Designing a minibinder for a Proteinivorax cell wall hydrolase

The target is a cell wall hydrolase from Proteinivorax, possibly a single domain of it. Its site is mostly helical, with leucines and phenylalanines set among many lysines.

Target sequence: MNTMGLKSVLKKLHKADKIPNTKSKETKVKKEITKKEPKPKKEKKKPENLIEKLKLDGNDIDMIAKMVMAEAEGECFKGKVAVANVIISRVESDLFPNTVKEVIFQKGQFEPILNGRYFKVEPNGECKKAVKEALQGNWAVPKGTYFFLNEAKVGLPNFFKEREFVVKIDNHSFYA

Starting binder, 76 residues: QNYYSGRPLKSNKDAILWMYEELGEEYTREDYMNILLISYRNGNLSESEFEQIAERLEMSEEDLERVADEYEAQQQ

Computed backbone of the complex, before any changes:
């Protein structure tokens, strides 16, 4: 009865109710940003096809939307676009892995992976639309914006104190 | 050449197995056990999917029981 032993473990784990229509606790907590405004390069809307440039398929797009849902469900539309911009910037950058899968699942980079929220959410229409806008070259934060947090929830970890502040959009503070 | 390793990840099971195969040593076995347990507890894996992942990643019942007990203790 080797596989039957796992069933006792499963019984210890009370399954959550059906997927709630509200977000679970996002692991990025918020806190006040203290610092000087960096000089972001103003990105004007321009025709870009990042799907074609980065050779993304529908699964890549769905994974980005899923992470935007996990990180930014309650954020304004511009804030959702900004989170998508961060993921896209990482895929484009030599500083990070160059596939969506590797960027999203890289250890320690997106808390929704380890806290399980990524696996819980389904992207809603606004998240999907925000990702589409980002992939069409709509930059709510400049290229090279690689990090964000909800400082009011998490405080400002030392890592972020050493980064260049870009902008705060809704509850998220973005850094280069 | 991981052309075929770029296949779509259509389910949470597929995503977790892909992480194990391609990112393996970046995550510890404890990390995978936590991801598996949390995903199941949140209703995001079927019982069959949980068992398939646990078997594929060679997770022992004893380790899963320990990690589950630790997870439940932290929820207090």
């Amino acid at each position: 009865m080797n596989t039957m032993g796992l069933k006792s473990v499963l019984k210890k784990l009370h399954k959550a109710d059906k997927i709630p229509n509200t977000k679970s606790k996002e692991t990025k907590v918020k806190k006040e940003i203290t610092k000087k405004e960096p000089k972001p390069k103003k990105e004007k809307k321009k025709p870009e096809n990042l799907i074609e440039k980065l050779k993304l398929d529908g699964n890549d797009i769905d994974m980005i939307a899923k992470m935007v849902m996990a990180e930014a469900e309650g954020e304004c539309f511009k804030g959702k676009v900004a989170v998508a911009n961060v993921i896209i910037s990482r895929v484009e950058s030599d500083l990070f892995p160059n596939t969506v899968k590797e960027v999203i699942f890289q250890k320690g980079q997106f808390e929704p992976i380890l806290n399980g929220r990524y696996f819980k959410v389904e992207p809603n229409g606004e998240c999907k639309k925000a990702v589409k806008e980002a992939l069409q070259g709509n930059w709510a934060v400049p290229k090279g914006t690689y990090f964000f947090l909800n400082e009011a929830k998490v405080g400002l970890p030392n890592f972020f104190k050493e980064r260049e502040f870009v902008v705060k959009i809704d509850n998220h503070s973005f850094y280069a | 050449q991981n052309y075929y390793s770029g296949r779509p990840l259509k389910s949470n099971k597929d995503a977790i197995l892909w992480m194990y195969e391609e990112l393996g040593e970046e995550y510890t076995r404890e990390d995978y056990m936590n991801i598996l347990l949390i995903s199941y507890r949140n209703g995001n894996l079927s019982e069959s999917e949980f068992e398939q992942i646990a078997e594929r990643l060679e997770m022992s019942e004893e380790d899963l029981e320990r990690v589950a007990d630790e997870y439940e203790a932290q929820q207090q």

Every structure and binding outcome here comes from calculation, with no experiment behind it. Each step mutates the template, the best binder so far, and is compared with it. Residues belong to the binder unless marked as the target's.

Step 1. What follows from asparagine 12 to glutamate and glutamate 47 to lysine? Asn12 hydrogen-bonds to target Lys66 and the target Phe119 backbone; Glu47 forms a salt bridge with target Lys7.

Prediction: The calculation disfavors the pair and cannot place the binder reliably. Disturbed hydrogen bonds or repulsion between lysines could be responsible.

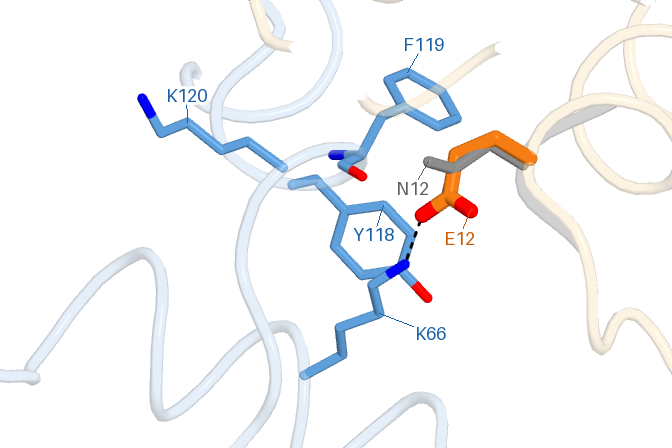
Asparagine 12 (gray) to glutamate (orange), with target Lys66 and Phe119 (blue). The close-ups each come from a single predicted structure, whose polar contacts are dashed; a bond that most other predictions lack is treated as absent in the text.

Step 2. What about leucine 9 to isoleucine and glutamate 26 to glutamine, both in loops? Leu9 contacts target Asn59 and Lys101; the Glu26 backbone hydrogen-bonds to target Lys107.

Prediction: A stronger binder is expected, and it becomes the template. In a shifted pose, Ile9 trades target Asn59 for packing against target Met63, and Gln26 adds a hydrogen bond to the target Lys107 backbone. Either may help; an amide can donate a hydrogen bond where a carboxylate cannot.

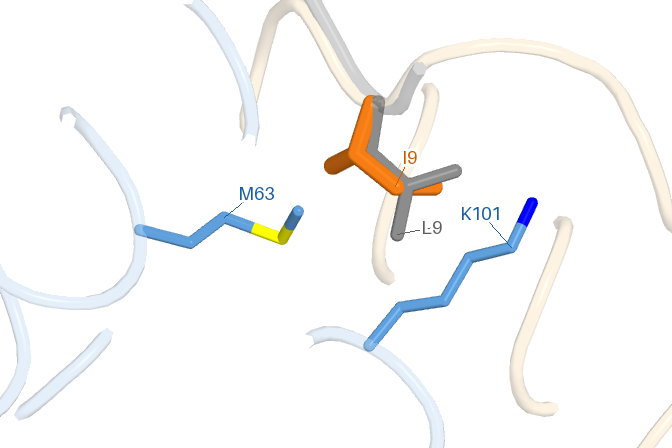
Leucine 9 to isoleucine, with target Met63 and Lys101.

Step 3. How do glutamate 22 to proline and phenylalanine 50 to leucine fare? Glu22 has no lasting target contact; Phe50 rests against target Leu6 and Leu10.

Prediction: They are strongly disfavored, with no dependable pose. Proline may disrupt helix 1, and leucine may fill the hydrophobic patch less well.

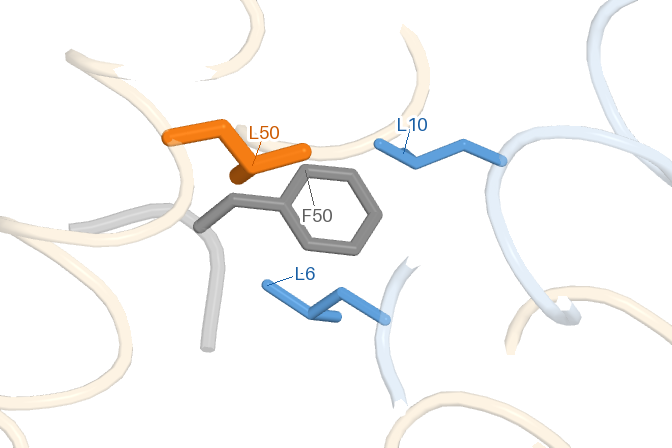
Phenylalanine 50 to leucine, with target Leu6 and Leu10.

Step 4. What comes of tryptophan 18 to leucine, alanine 54 to phenylalanine and tyrosine 71 to leucine? Only Trp18, in helix 1, has steady partners: target Lys101, Glu102 and Phe105.

Prediction: A much weaker binder is expected, its placement uncertain. Losing the broad indole surface is a plausible cause, though not an isolated one.

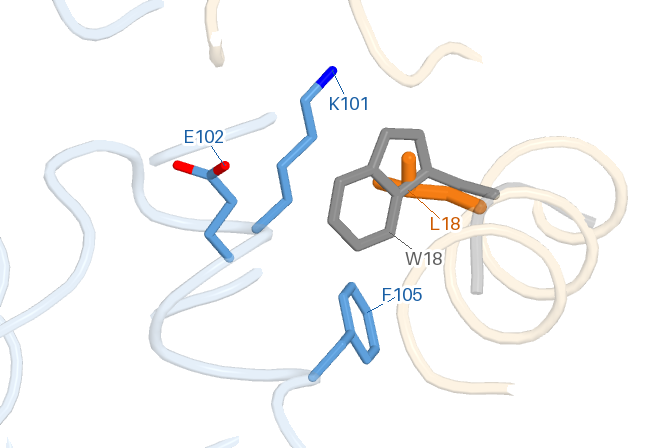
Tryptophan 18 to leucine, with target Lys101, Glu102 and Phe105.

Step 5. What if we change leucine 23 to tyrosine, tyrosine 27 to arginine and isoleucine 38 to phenylalanine? Leu23 meets target Phe105, and Ile38 target Gly116. Tyr27 hydrogen-bonds to the target backbone at Phe105 and Lys107 and lies against target Ile113 and Leu114.

Prediction: The calculation strongly disfavors this set and finds no convincing complex. Arginine near target Lys107 may be repelled, and the new rings may crowd the interface.

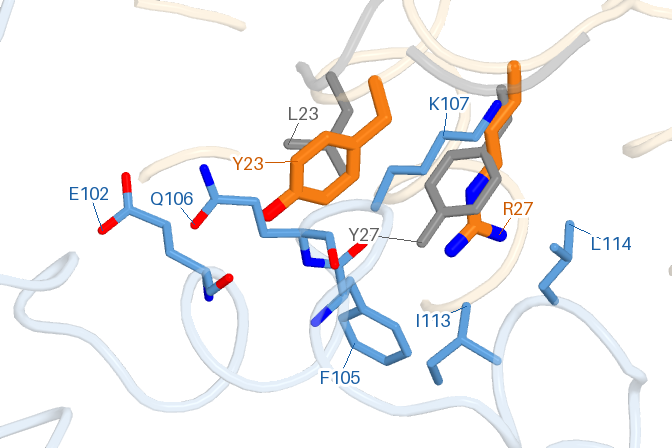
Tyrosine 27 to arginine and leucine 23 to tyrosine, with target Phe105, Lys107 and Leu114.

Step 6. What happens with glutamate 21 to tyrosine, glutamate 58 to tyrosine and leucine 64 to lysine? None of the old residues steadily contacts the target.

Prediction: Expected binding is about the same, and the template stays. Lys64 only grazes target Val9 and neither tyrosine engages, which probably explains the tolerance.

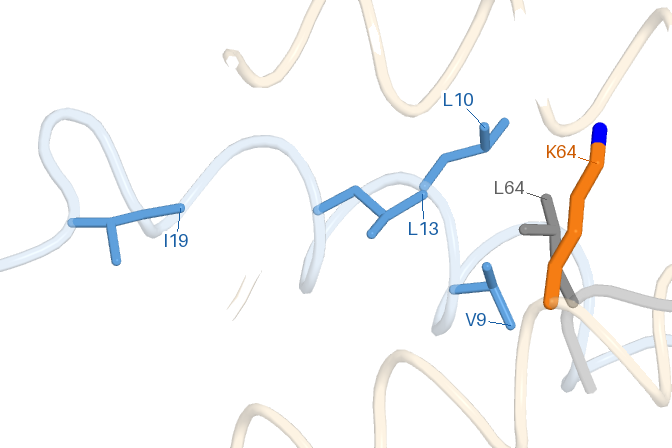
Leucine 64 to lysine, with target Val9, Leu10 and Leu13.

Step 7. How about alanine 15 to methionine, glutamate 51 to tryptophan and aspartate 69 to glutamine? Ala15 sits against target Phe105; the others lack steady contacts.

Prediction: Much weaker binding is expected, and no reliable pose emerges. Methionine may not fit alanine's space, though the other mutations could contribute.

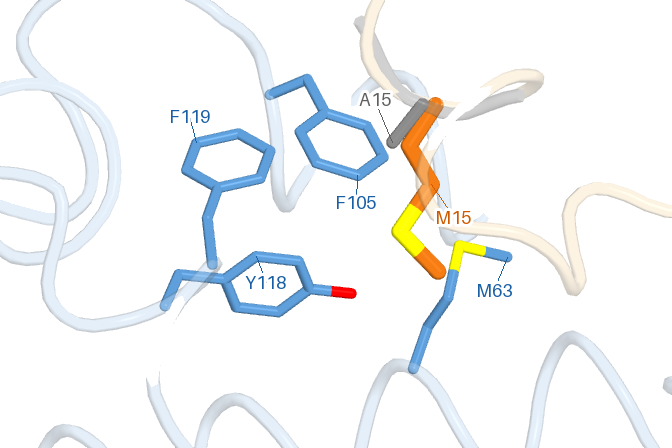
Alanine 15 to methionine, with target Met63, Phe105 and Phe119.

Step 8. What do isoleucine 16 to phenylalanine, tyrosine 27 to glutamine and isoleucine 38 to methionine do? Ile16 touches target Phe119, Ile38 touches target Gly116, and Tyr27 both packs and hydrogen-bonds around target Lys107.

Prediction: This combination is heavily disfavored, leaving the pose unresolved. Glutamine may miss the ring's packing, and Phe16 may be too bulky.

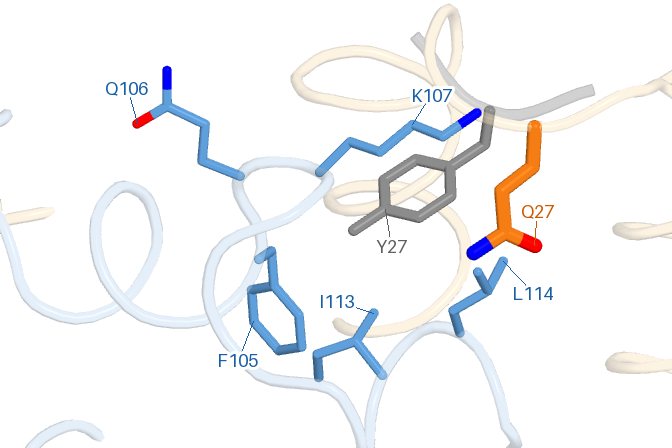
Tyrosine 27 to glutamine, with target Phe105, Lys107 and Ile113.

Step 9. What results from asparagine 12 to tryptophan, tyrosine 27 to phenylalanine and asparagine 42 to glutamate? Asn12 and Tyr27 hydrogen-bond to the target backbone; Asn42 leans on target Lys120.

Prediction: The variant is expected to be a far weaker binder and cannot be placed with confidence. Phe27 lacks the bonding hydroxyl and Trp12 is much larger than asparagine; either could matter.

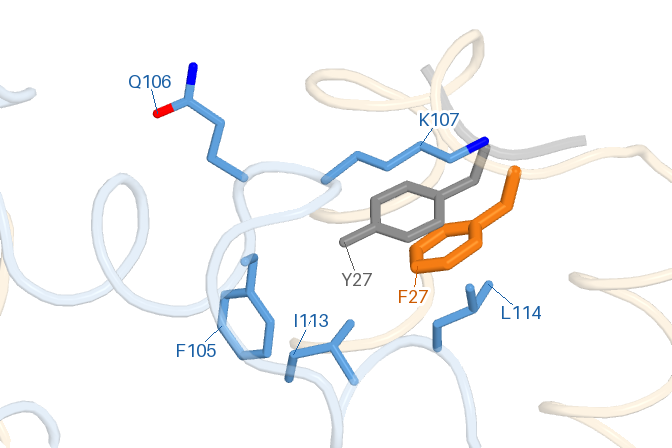
Tyrosine 27 to phenylalanine, with target Phe105, Lys107 and Leu114.

Step 10. What about leucine 36 to valine and arginine 41 to tyrosine? Both positions lie in helix 2 without steady target contacts.

Prediction: The calculation favors the pair, which is carried forward. The pose moves and Phe50 leaves target Leu10, but neither new residue engages, so the contacts do not explain the gain.

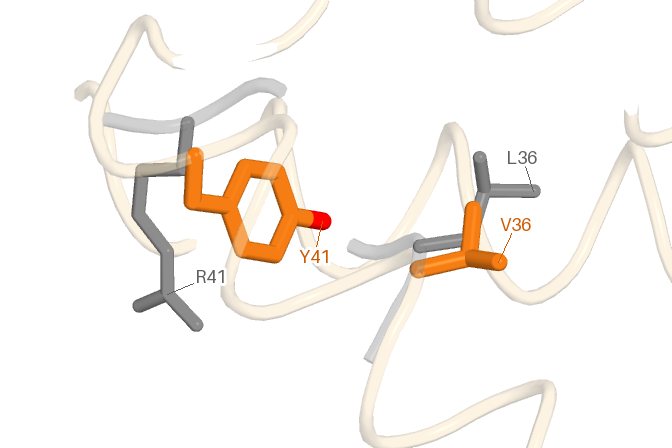
Arginine 41 to tyrosine and leucine 36 to valine, with no target residue close enough to draw.

Step 11. How do serine 5 to proline, serine 39 to valine and asparagine 42 to glutamine fare? Ser5 brushes target Lys101, Ser39 brushes target Phe119, and Asn42 rests on target Lys120.

Prediction: They are favored and join the template. The pose shifts: Val39 packs against target Phe119, Gln42 hydrogen-bonds to the target Gly116 backbone, and Pro5 stays peripheral. Met19 and Ile35 gain hydrophobic contacts, while Asn12 loses its bond to target Lys66. A nonpolar valine and a longer amide may suit this surface better.

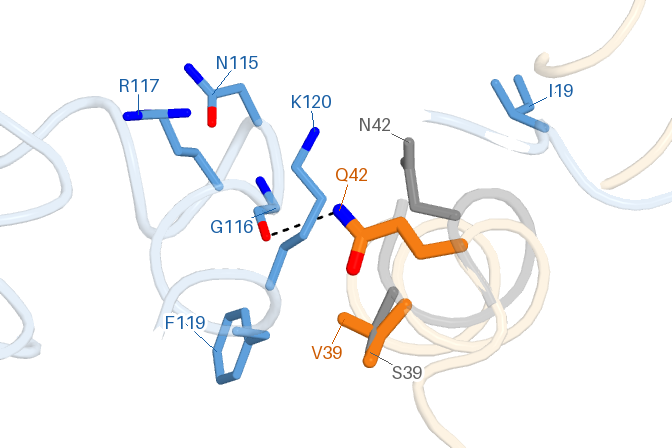
Asparagine 42 to glutamine and serine 39 to valine, with target Gly116, Phe119 and Lys120.

Step 12. What follows from isoleucine 16 to glutamate and isoleucine 38 to valine? Ile16 lies against target Phe119; Ile38 now only skims target Leu114 through Gly116.

Prediction: A far weaker binder is expected, with no trustworthy pose. Putting a charge against the target's phenyl ring seems the likelier cause.

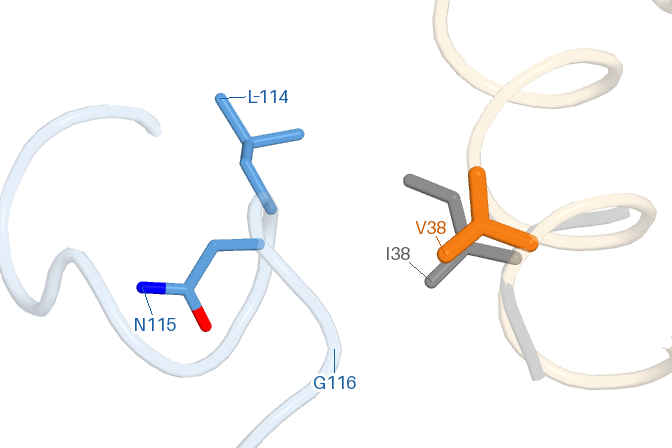
Isoleucine 38 to valine, with target Leu114, Asn115 and Gly116.

Step 13. What does glutamine 26 to arginine do alone? Gln26 hydrogen-bonds to target Lys107 through both its backbone and its side chain.

Prediction: The mutation is disfavored. Arg26 keeps only the bond from its backbone, suggesting that the amide's bond matters; positive charge beside a lysine may also cost something.

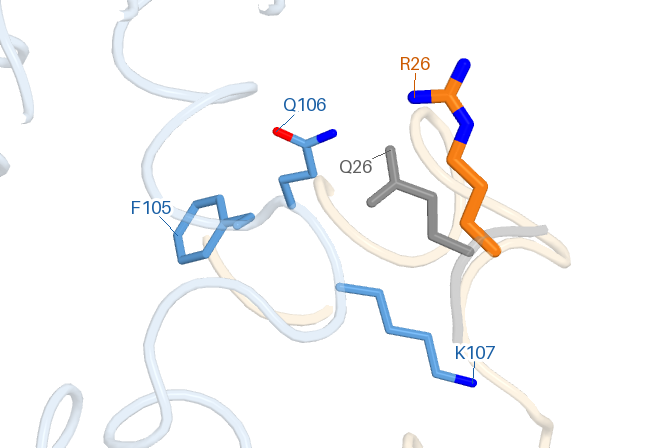
Glutamine 26 to arginine, with target Phe105, Gln106 and Lys107.

Step 14. What if we change isoleucine 9 to valine and tyrosine 41 to proline? Ile9 contacts target Asn59, Met63 and Lys101; Tyr41 has no steady target partner.

Prediction: The calculation shows no real preference, so the template stands. Val9 preserves those contacts despite a shift in pose, so a smaller branched side chain appears adequate.

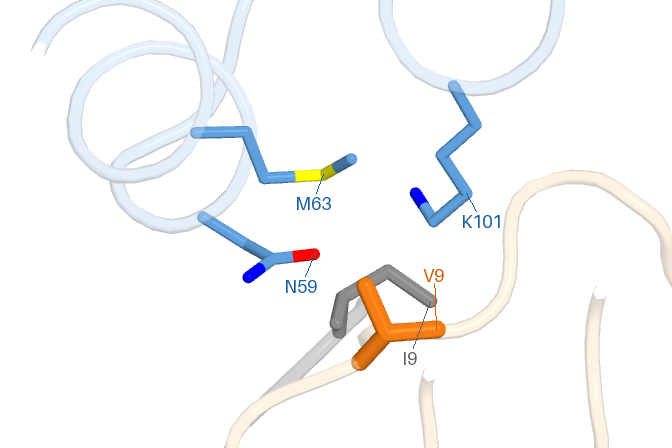
Isoleucine 9 to valine, with target Asn59, Met63 and Lys101.

Step 15. What comes of glutamate 51 to leucine, in helix 3? Glu51 makes no lasting target contact.

Prediction: Expected binding is essentially unchanged, and the mutation is not kept. The pose adjusts and Leu51 meets target Val9, Lys12 and Leu13, so added contacts need not bring a predicted gain.

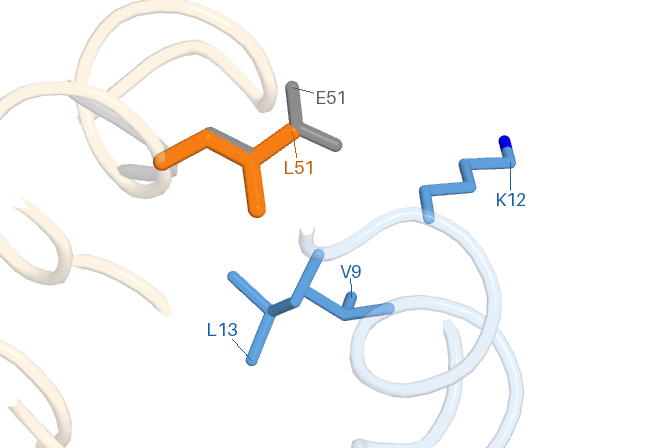
Glutamate 51 to leucine, with target Val9, Lys12 and Leu13.

Step 16. What comes of methionine 59 to leucine, in a loop? Met59 has no steady target partner.

Prediction: This is expected to be a stronger binder and becomes the template. Leu59 does not engage either, but the pose shifts and Ile38 settles against target Asn115, suggesting an indirect effect.

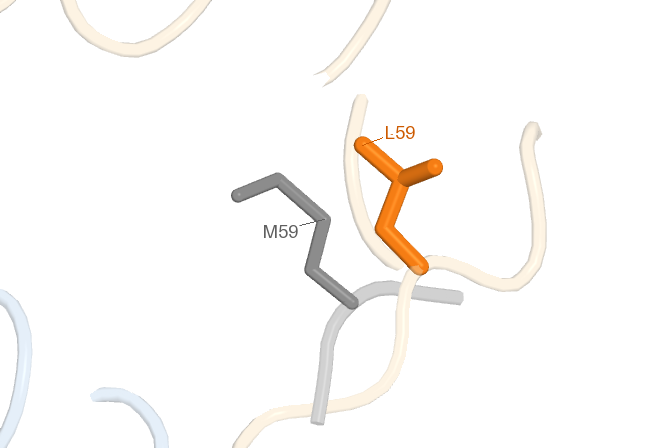
Methionine 59 to leucine, with no target residue close enough to draw.

Step 17. How about lysine 13 to alanine, leucine 23 to serine and asparagine 44 to aspartate? Lys13 lacks steady contacts, Leu23 lies against target Phe105, and Asn44 grazes target Phe119 and Lys120.

Prediction: The calculation strongly disfavors the set. Asp44 packs against target Lys120, but Ser23 loses target Phe105, and Ile38 and Phe50 also lose contacts. Removing hydrophobic cover from that target ring probably contributes.

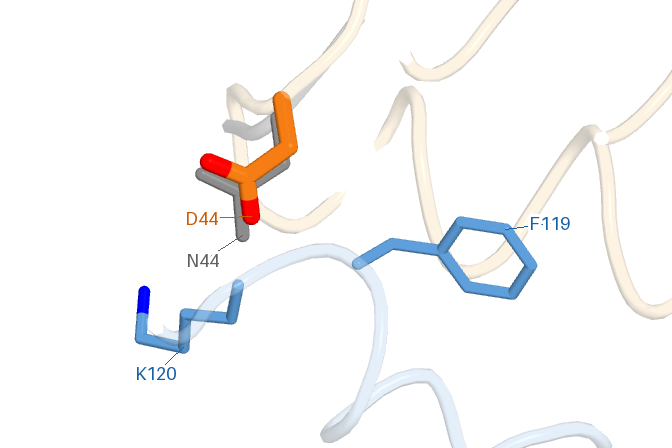
Asparagine 44 to aspartate, with target Phe119 and Lys120.

The best design comes from step 16 and also carries the mutations of steps 2, 10 and 11. It is expected to be a far stronger binder than the start, and its interface is modelled with confidence.

Final binder: QNYYPGRPIKSNKDAILWMYEELGEQYTREDYMNIVLIVYYQGNLSESEFEQIAERLELSEEDLERVADEYEAQQQ

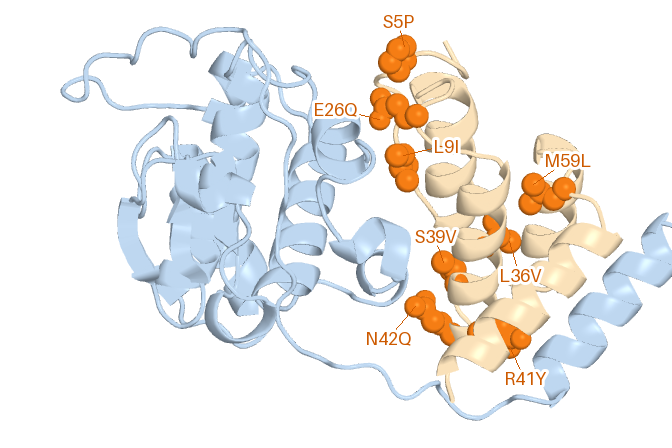
The final complex, with the target pale blue, the binder pale orange and side chains that differ from the start as orange spheres.

The predictions favor hydrophobic cover for two target rings: Ile9, small Ala15, broad Trp18, Met19 and Leu23 around target Phe105, and Ile16, Ile35 and Val39 around target Phe119. They also favor neutral side chains that hydrogen-bond to the target backbone, namely Asn12, Gln26, Tyr27 and Gln42. Asp31 pairs with target Lys107, while aromatic Tyr40 and Phe50 cover target Leu10 and Leu13.

The calculations disfavor variants that put polar or oversized residues against the two rings, replace Asn12 or Tyr27, shrink Trp18 or Phe50, or bring positive charge beside target lysines. Of these warnings, only the one against Arg26 rests on a single mutation; the rest are inferred from combinations. Positions off the interface, such as 59, can also improve predicted binding.